Substitutions in a minibinder designed against a Bosea HTH domain

The target was the DNA binding HTH domain-containing protein of Bosea sp. BIWAKO-01.

Target sequence: MQLLDAVRSVVDQFVGLPIAFVERQLILATLRETGGNRIHAASLLGISIRTLRNKITLYAADGHDIPEPAHPAAQ

Starting binder sequence: SKEEVVREFERRAKEALRRQGVEGDRKLRIGVRLLVAVAEEKAESMSEEELAATLRQMLRKTRRLVRLIAEEERAAA

Modelled complex:
Amino acid sequence: MQLLDAVRSVVDQFVGLPIAFVERQLILATLRETGGNRIHAASLLGISIRTLRNKITLYAADGHDIPEPAHPAAQ
Amino acid sequence: SKEEVVREFERRAKEALRRQGVEGDRKLRIGVRLLVAVAEEKAESMSEEELAATLRQMLRKTRRLVRLIAEEERAAA
Repeated sequence: MQLLDAVRSVVDQFVGLPIAFVERQLILATLRETGGNRIHAASLLGISIRTLRNKITLYAADGHDIPEPAHPAAQ
Repeated sequence: SKEEVVREFERRAKEALRRQGVEGDRKLRIGVRLLVAVAEEKAESMSEEELAATLRQMLRKTRRLVRLIAEEERAAA
């Protein structure tokens, strides 16, 4: 019960934010934590690599800062 | 400044992970990055004083969550 209440308290900070904003920030945060490794980030996010690459392309076109991979072959 | 208030939140949220020995947990680090982004977004619609109060509450809730997660993991080990 205490853990569930703590989860709810933090989740309340997201209520009212645009779903597209939250999605973008989660994707970019995941990409940063994988060192820009798109294959690994897609696995963590539970989406296909094609879907992730499409979203990254849209975010880049909108001017968002996209984490660069440490090893270009992993793009 | 609002930027300083957000940066202090980030610093203390990362510290909360370190204090509980869970800073190596990738998903928790992702969670902190997401909370910082939320803080930056809230800063656009609040005064500095309102933001500081909001982020103090957010930090308290974050510290509690991190502590309870770490306790659960230790109990499961």

All structures and outcomes below are model predictions, not measurements, and real binding may differ.

(1) The first candidate carried R29E+L65Y. Binder R29, in helix 2, had formed a salt bridge with target E33, and binder L65, in helix 3, had rested against target A6, V7 and V10. The calculation strongly disfavored the pair, and the starting design remained the parent sequence. Binder E29 now faced a like charge, while Y65 exchanged target A6 for L3. Repulsion, added bulk or both could have been responsible.

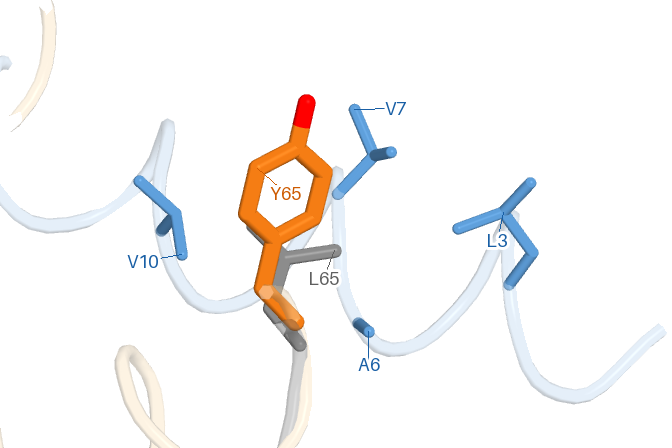
Binder L65Y beside target L3, A6, V7 and V10, with the old side chain in gray, the new one in orange and target residues in blue. Here and below, any dashes link polar atoms that lie close in one sampled model; some don't hold up in repeat predictions, and the text doesn't count them.

(2) L35V shortened a helix 2 side chain that lay against target V10 and F14. It ranked worse and was dropped. Valine only grazed the two residues, which suggests that this hydrophobic patch needs a longer side chain.

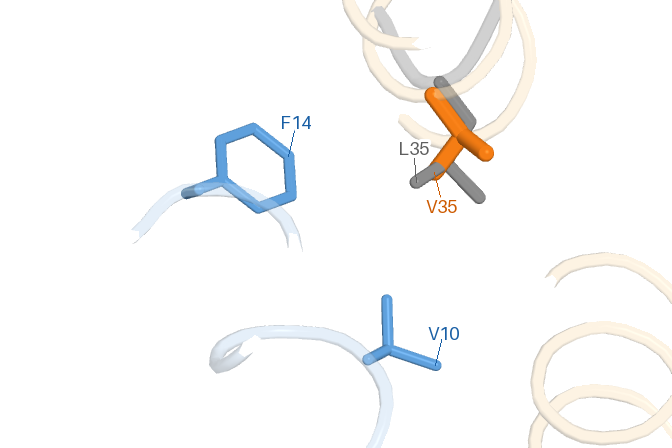
Binder L35V with target V10 and F14.

(3) R29L+K61N replaced the binder arginine paired with target E33 and a helix 3 lysine touching target S9. This was a much poorer predicted binder and was not kept. Both new residues retained those neighbors, but leucine could not form the salt bridge. Its loss may have outweighed new hydrogen bonds from binder R26 and R64, although K61N could also have contributed.

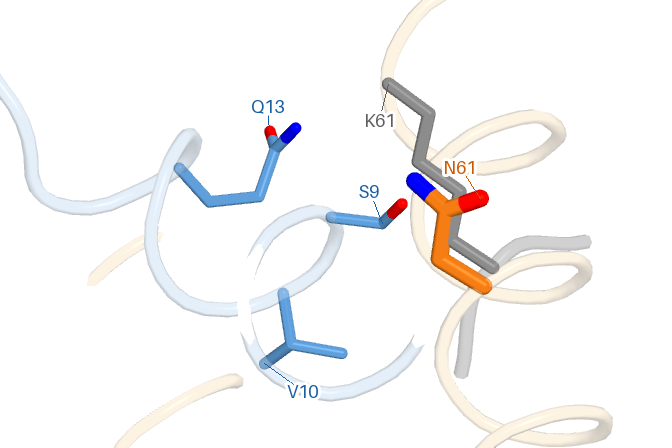
Binder K61N with target S9, V10 and Q13.

(4) In V38Y+R64T, the original binder valine had contacted target F14 and L17, and the arginine target A6. The candidate ranked far worse and was discarded. The model could not place the binder reliably, so no new contacts could be assigned. Tyrosine may have been too large for the valine's site, but neither substitution was tested alone.

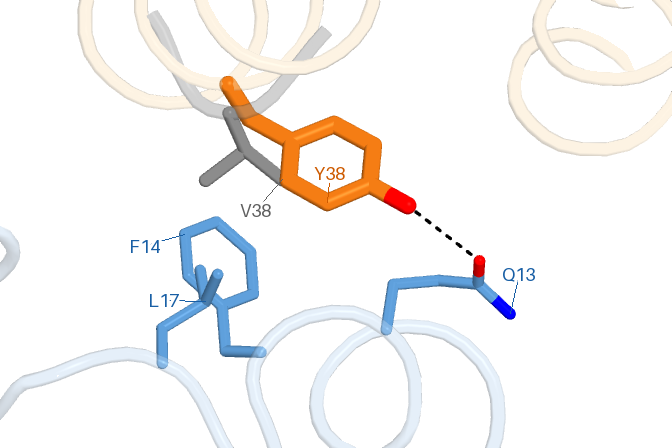
Binder V38Y with target Q13, F14 and L17.

(5) K42Q altered a helix 2 lysine that lay along target Q13 and hydrogen-bonded to its backbone. By the model it was less likely to bind, and lysine was retained. Glutamine still hydrogen-bonded to Q13, but the backbone bond and close packing were lost, probably because it lacks lysine's reach.

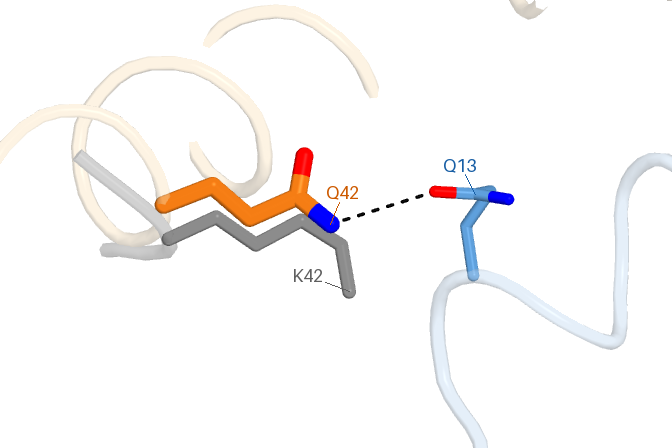
Binder K42Q with target Q13.

(6) E41Y replaced a helix 2 glutamate whose only partner was target F21. The calculation favored it, and it became the parent sequence. Tyrosine kept F21 and added the target loop residues L17 and P18, while binder R26 gained a hydrogen bond to the backbone of target E33. An aromatic ring probably suited this nonpolar surface better than a carboxylate, which is costly to remove from water.

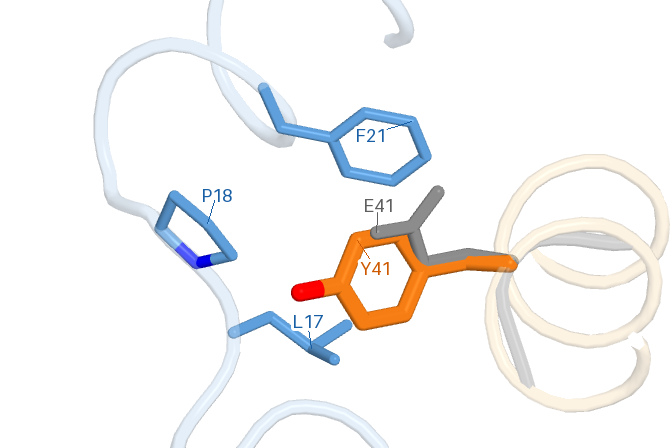
Binder E41Y with target L17, P18 and F21.

(7) K61Y+R64K changed two helix 3 residues that touched target S9 and A6, respectively. It ranked far below the parent sequence, which stood. Both new side chains reached target M1, and Y61 kept S9, but position 64 left A6 and binder L68 lost target Q2. Contacts with a presumably flexible chain end may have been poor compensation.

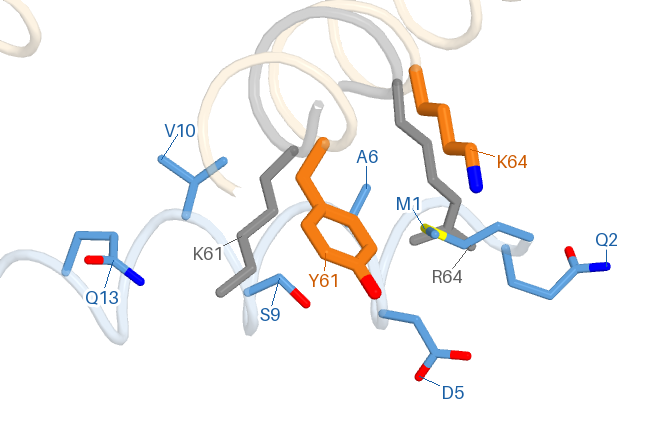
Binder K61Y+R64K with target M1, Q2, D5, A6, S9, V10 and Q13.

(8) E44R reversed the charge of a helix 2 residue with no consistent partner on the target. The result was a better predicted binder and was carried forward with E41Y. Arginine also stayed clear of the target, and binder R26 lost its backbone hydrogen bond to target E33. The contacts did not explain the gain; longer-range electrostatics or helix stability might have been involved.

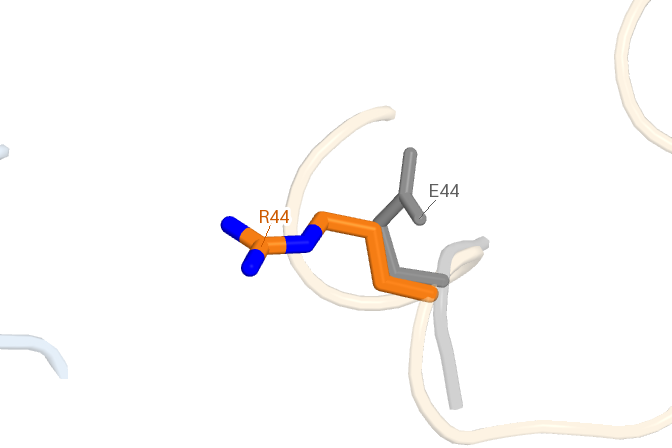
Binder E44R, with no target residue near enough to be drawn.

(9) The next candidate was R26I+K61Q. Binder R26, in helix 2, had touched target E33 and hydrogen-bonded to target H40, while binder K61 lay beside target S9. It ranked better, and both substitutions entered the parent sequence. Isoleucine kept the E33 contact without the H40 bond, and glutamine kept S9 while adding a hydrogen bond to target Q13. That bond may have helped, but the two effects were not separated.

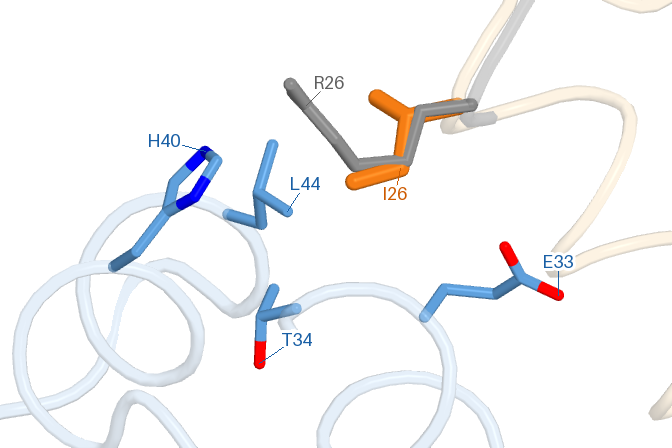
Binder R26I with target E33, T34, H40 and L44.

(10) L35M returned to the binder leucine lying against target V10 and F14. The ranking was essentially unchanged, so leucine stayed. Methionine preserved both contacts, consistent with a need for a nonpolar side chain longer than valine.

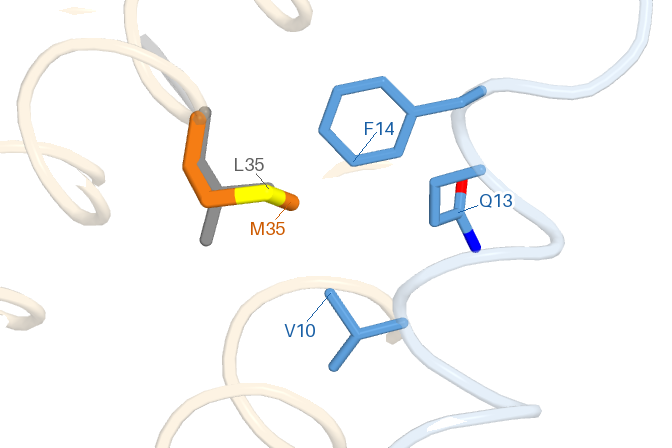
Binder L35M with target V10, Q13 and F14.

(11) Y41W enlarged the binder ring covering target L17, P18 and F21. The calculation was indifferent to it, and tyrosine was retained. Tryptophan met the same three residues, so the smaller ring apparently covered the patch well enough.

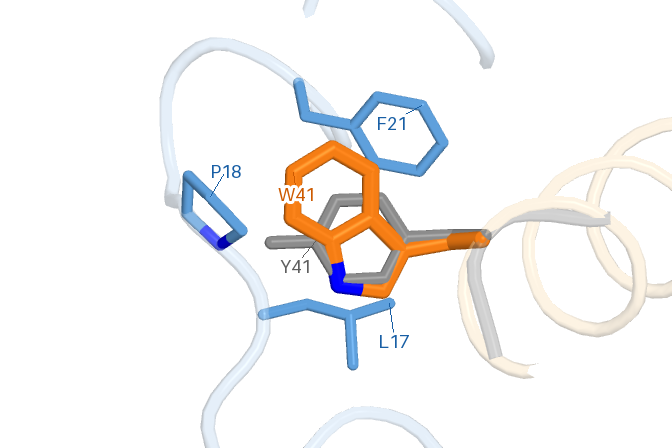
Binder Y41W with target L17, P18 and F21.

(12) R29K+L35R altered the binder's salt bridge to target E33 and its hydrophobic contact with target V10 and F14. The model judged it less likely to bind, and it was set aside. Lysine preserved the salt bridge. Binder R35 left the hydrophobic patch and hydrogen-bonded to target Q13, with which binder K42 lost contact. These losses pointed to L35R as the likelier cause, without isolating it.

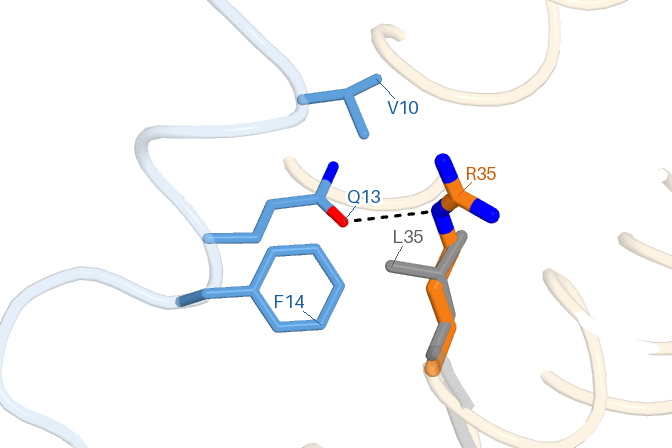
Binder L35R with target V10, Q13 and F14.

(13) R33E reversed the charge of a helix 2 arginine that touched target A29, formed a salt bridge with target E33 and sat near the positive target R32. It ranked about level with the parent sequence and was not adopted. The new glutamate kept A29, paired with target R32 and lay near the negative target E33. Either charge thus met one attraction and one repulsion, which plausibly made them equivalent.

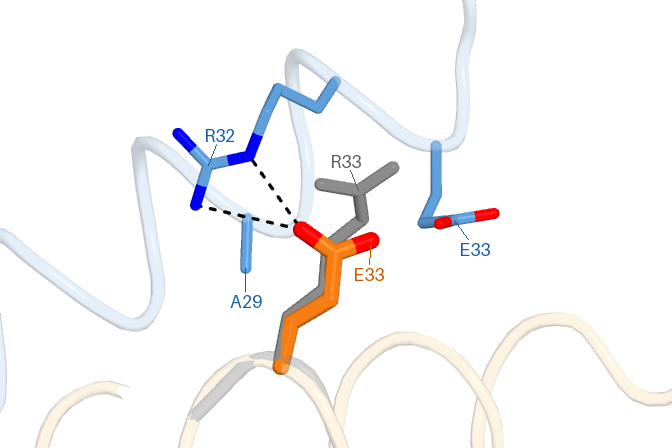
Binder R33E with target A29, R32 and E33.

(14) A37I enlarged a small helix 2 residue facing target Q25. The calculation disfavored it, and alanine stayed. Isoleucine added contact with target F21, and binder I26 reached target T34, so lost contacts were not the explanation. The branched side chain may have crowded the interface or suited the helix less well.

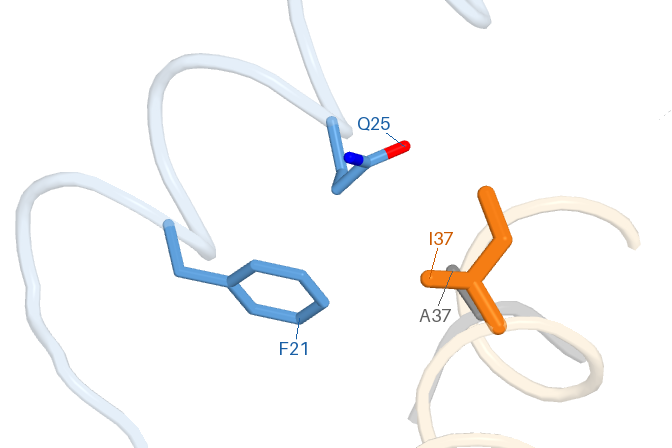
Binder A37I with target F21 and Q25.

(15) K27I replaced a helix 2 lysine that only brushed target L44. It was a poorer predicted binder and was dropped. Isoleucine made equally marginal contact, leaving the result unexplained by the interface, though a largely exposed position might prefer a charged residue.

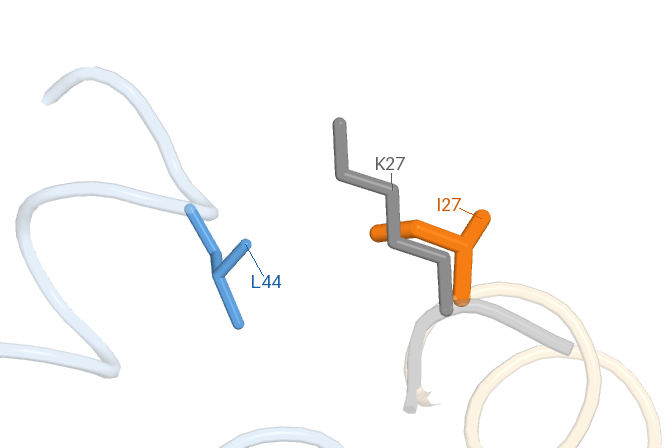
Binder K27I with target L44.

(16) R33L+K42Q changed the binder arginine beside target A29, R32 and E33, and the lysine bonded to the backbone of target Q13. It ranked far worse and was not kept. Binder L33 still touched target A29 and E33 but had no salt bridge, and Q42 scarcely reached Q13. K42Q alone had been disfavored in an earlier parent sequence, and removing the charge at binder position 33 may have deepened the loss.

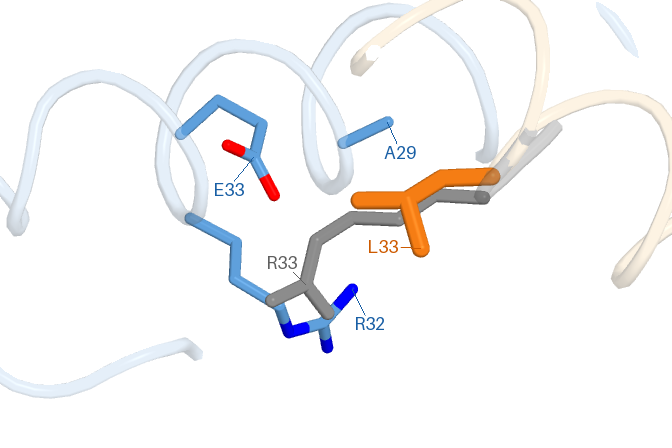
Binder R33L with target A29, R32 and E33.

(17) L34Y+L65W replaced two binder leucines, the first nestled among target F14, Q25 and L26, the second against target A6, V7 and V10. By the model, the candidate was much less likely to bind, and the parent sequence stood. No dependable arrangement of the complex emerged. One or both rings were probably too bulky for sites that leucine already filled.

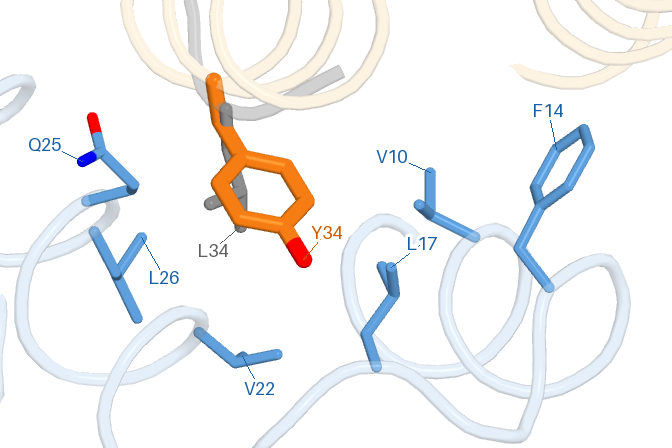
Binder L34Y with target V10, F14, L17, V22, Q25 and L26.

(18) E40R+Q61K changed a helix 2 glutamate that made no lasting target contact and the binder glutamine that touched target S9 and hydrogen-bonded to Q13. The ranking hardly moved, and neither substitution was adopted. Binder R40 found no partner, and K61 kept S9 but lost the hydrogen bond. That bond therefore appeared dispensable, unless E40R offset its loss.

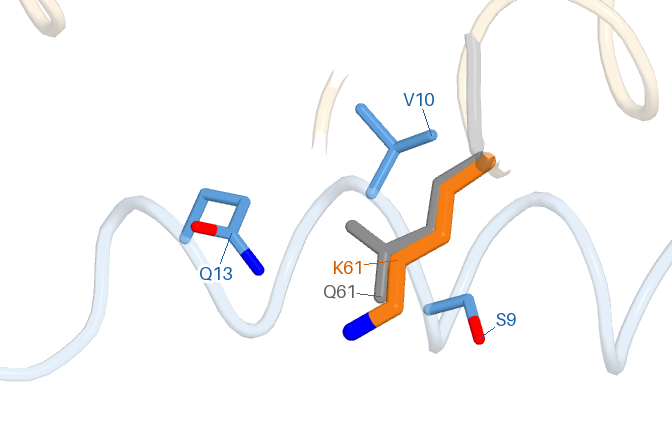
Binder Q61K with target S9, V10 and Q13.

The best design overall was candidate 9, which carried R26I+E41Y+E44R+K61Q. It ranked far better than the starting design, and its interface was predicted with confidence.

Final binder sequence: SKEEVVREFERRAKEALRRQGVEGDIKLRIGVRLLVAVAEYKARSMSEEELAATLRQMLRQTRRLVRLIAEEERAAA

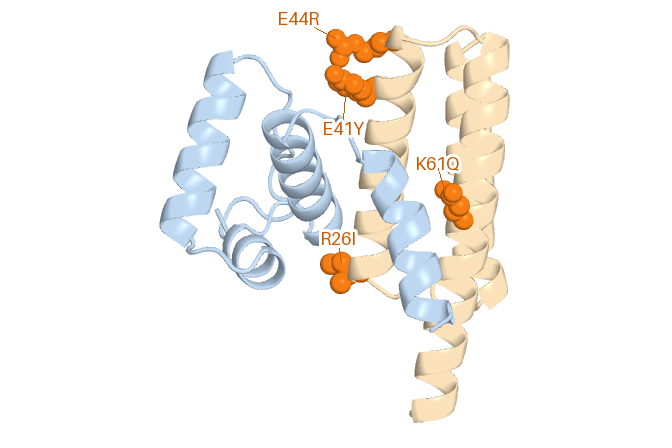
The whole final complex, with the target in pale blue, the binder in pale orange and the side chains that differ from the start as orange spheres.

For this target, the predictions favored a closely fitted nonpolar core, with binder L34, L35, V38 and L65 covering the surface around target V7, V10, F14, L17 and L26. Binder position 35 accepted leucine or methionine but not the shorter valine, and position 37 did better with alanine than isoleucine. An aromatic residue, tyrosine or tryptophan, was favored at binder position 41, against target L17, P18 and F21.

Around this core, the calculations favored lysine at binder position 42 for the backbone of target Q13 and were consistent with a need for a positive residue at position 29, opposite target E33. Binder position 33 accepted either charge. R44, K27 and the combination of I26 with Q61 were also preferred in the binder, for less certain reasons. The changes to avoid, on evidence from paired substitutions only, were large rings at binder positions 34, 38, 61 and 65, arginine at 35, and loss of the salt bridges at 29 and 33.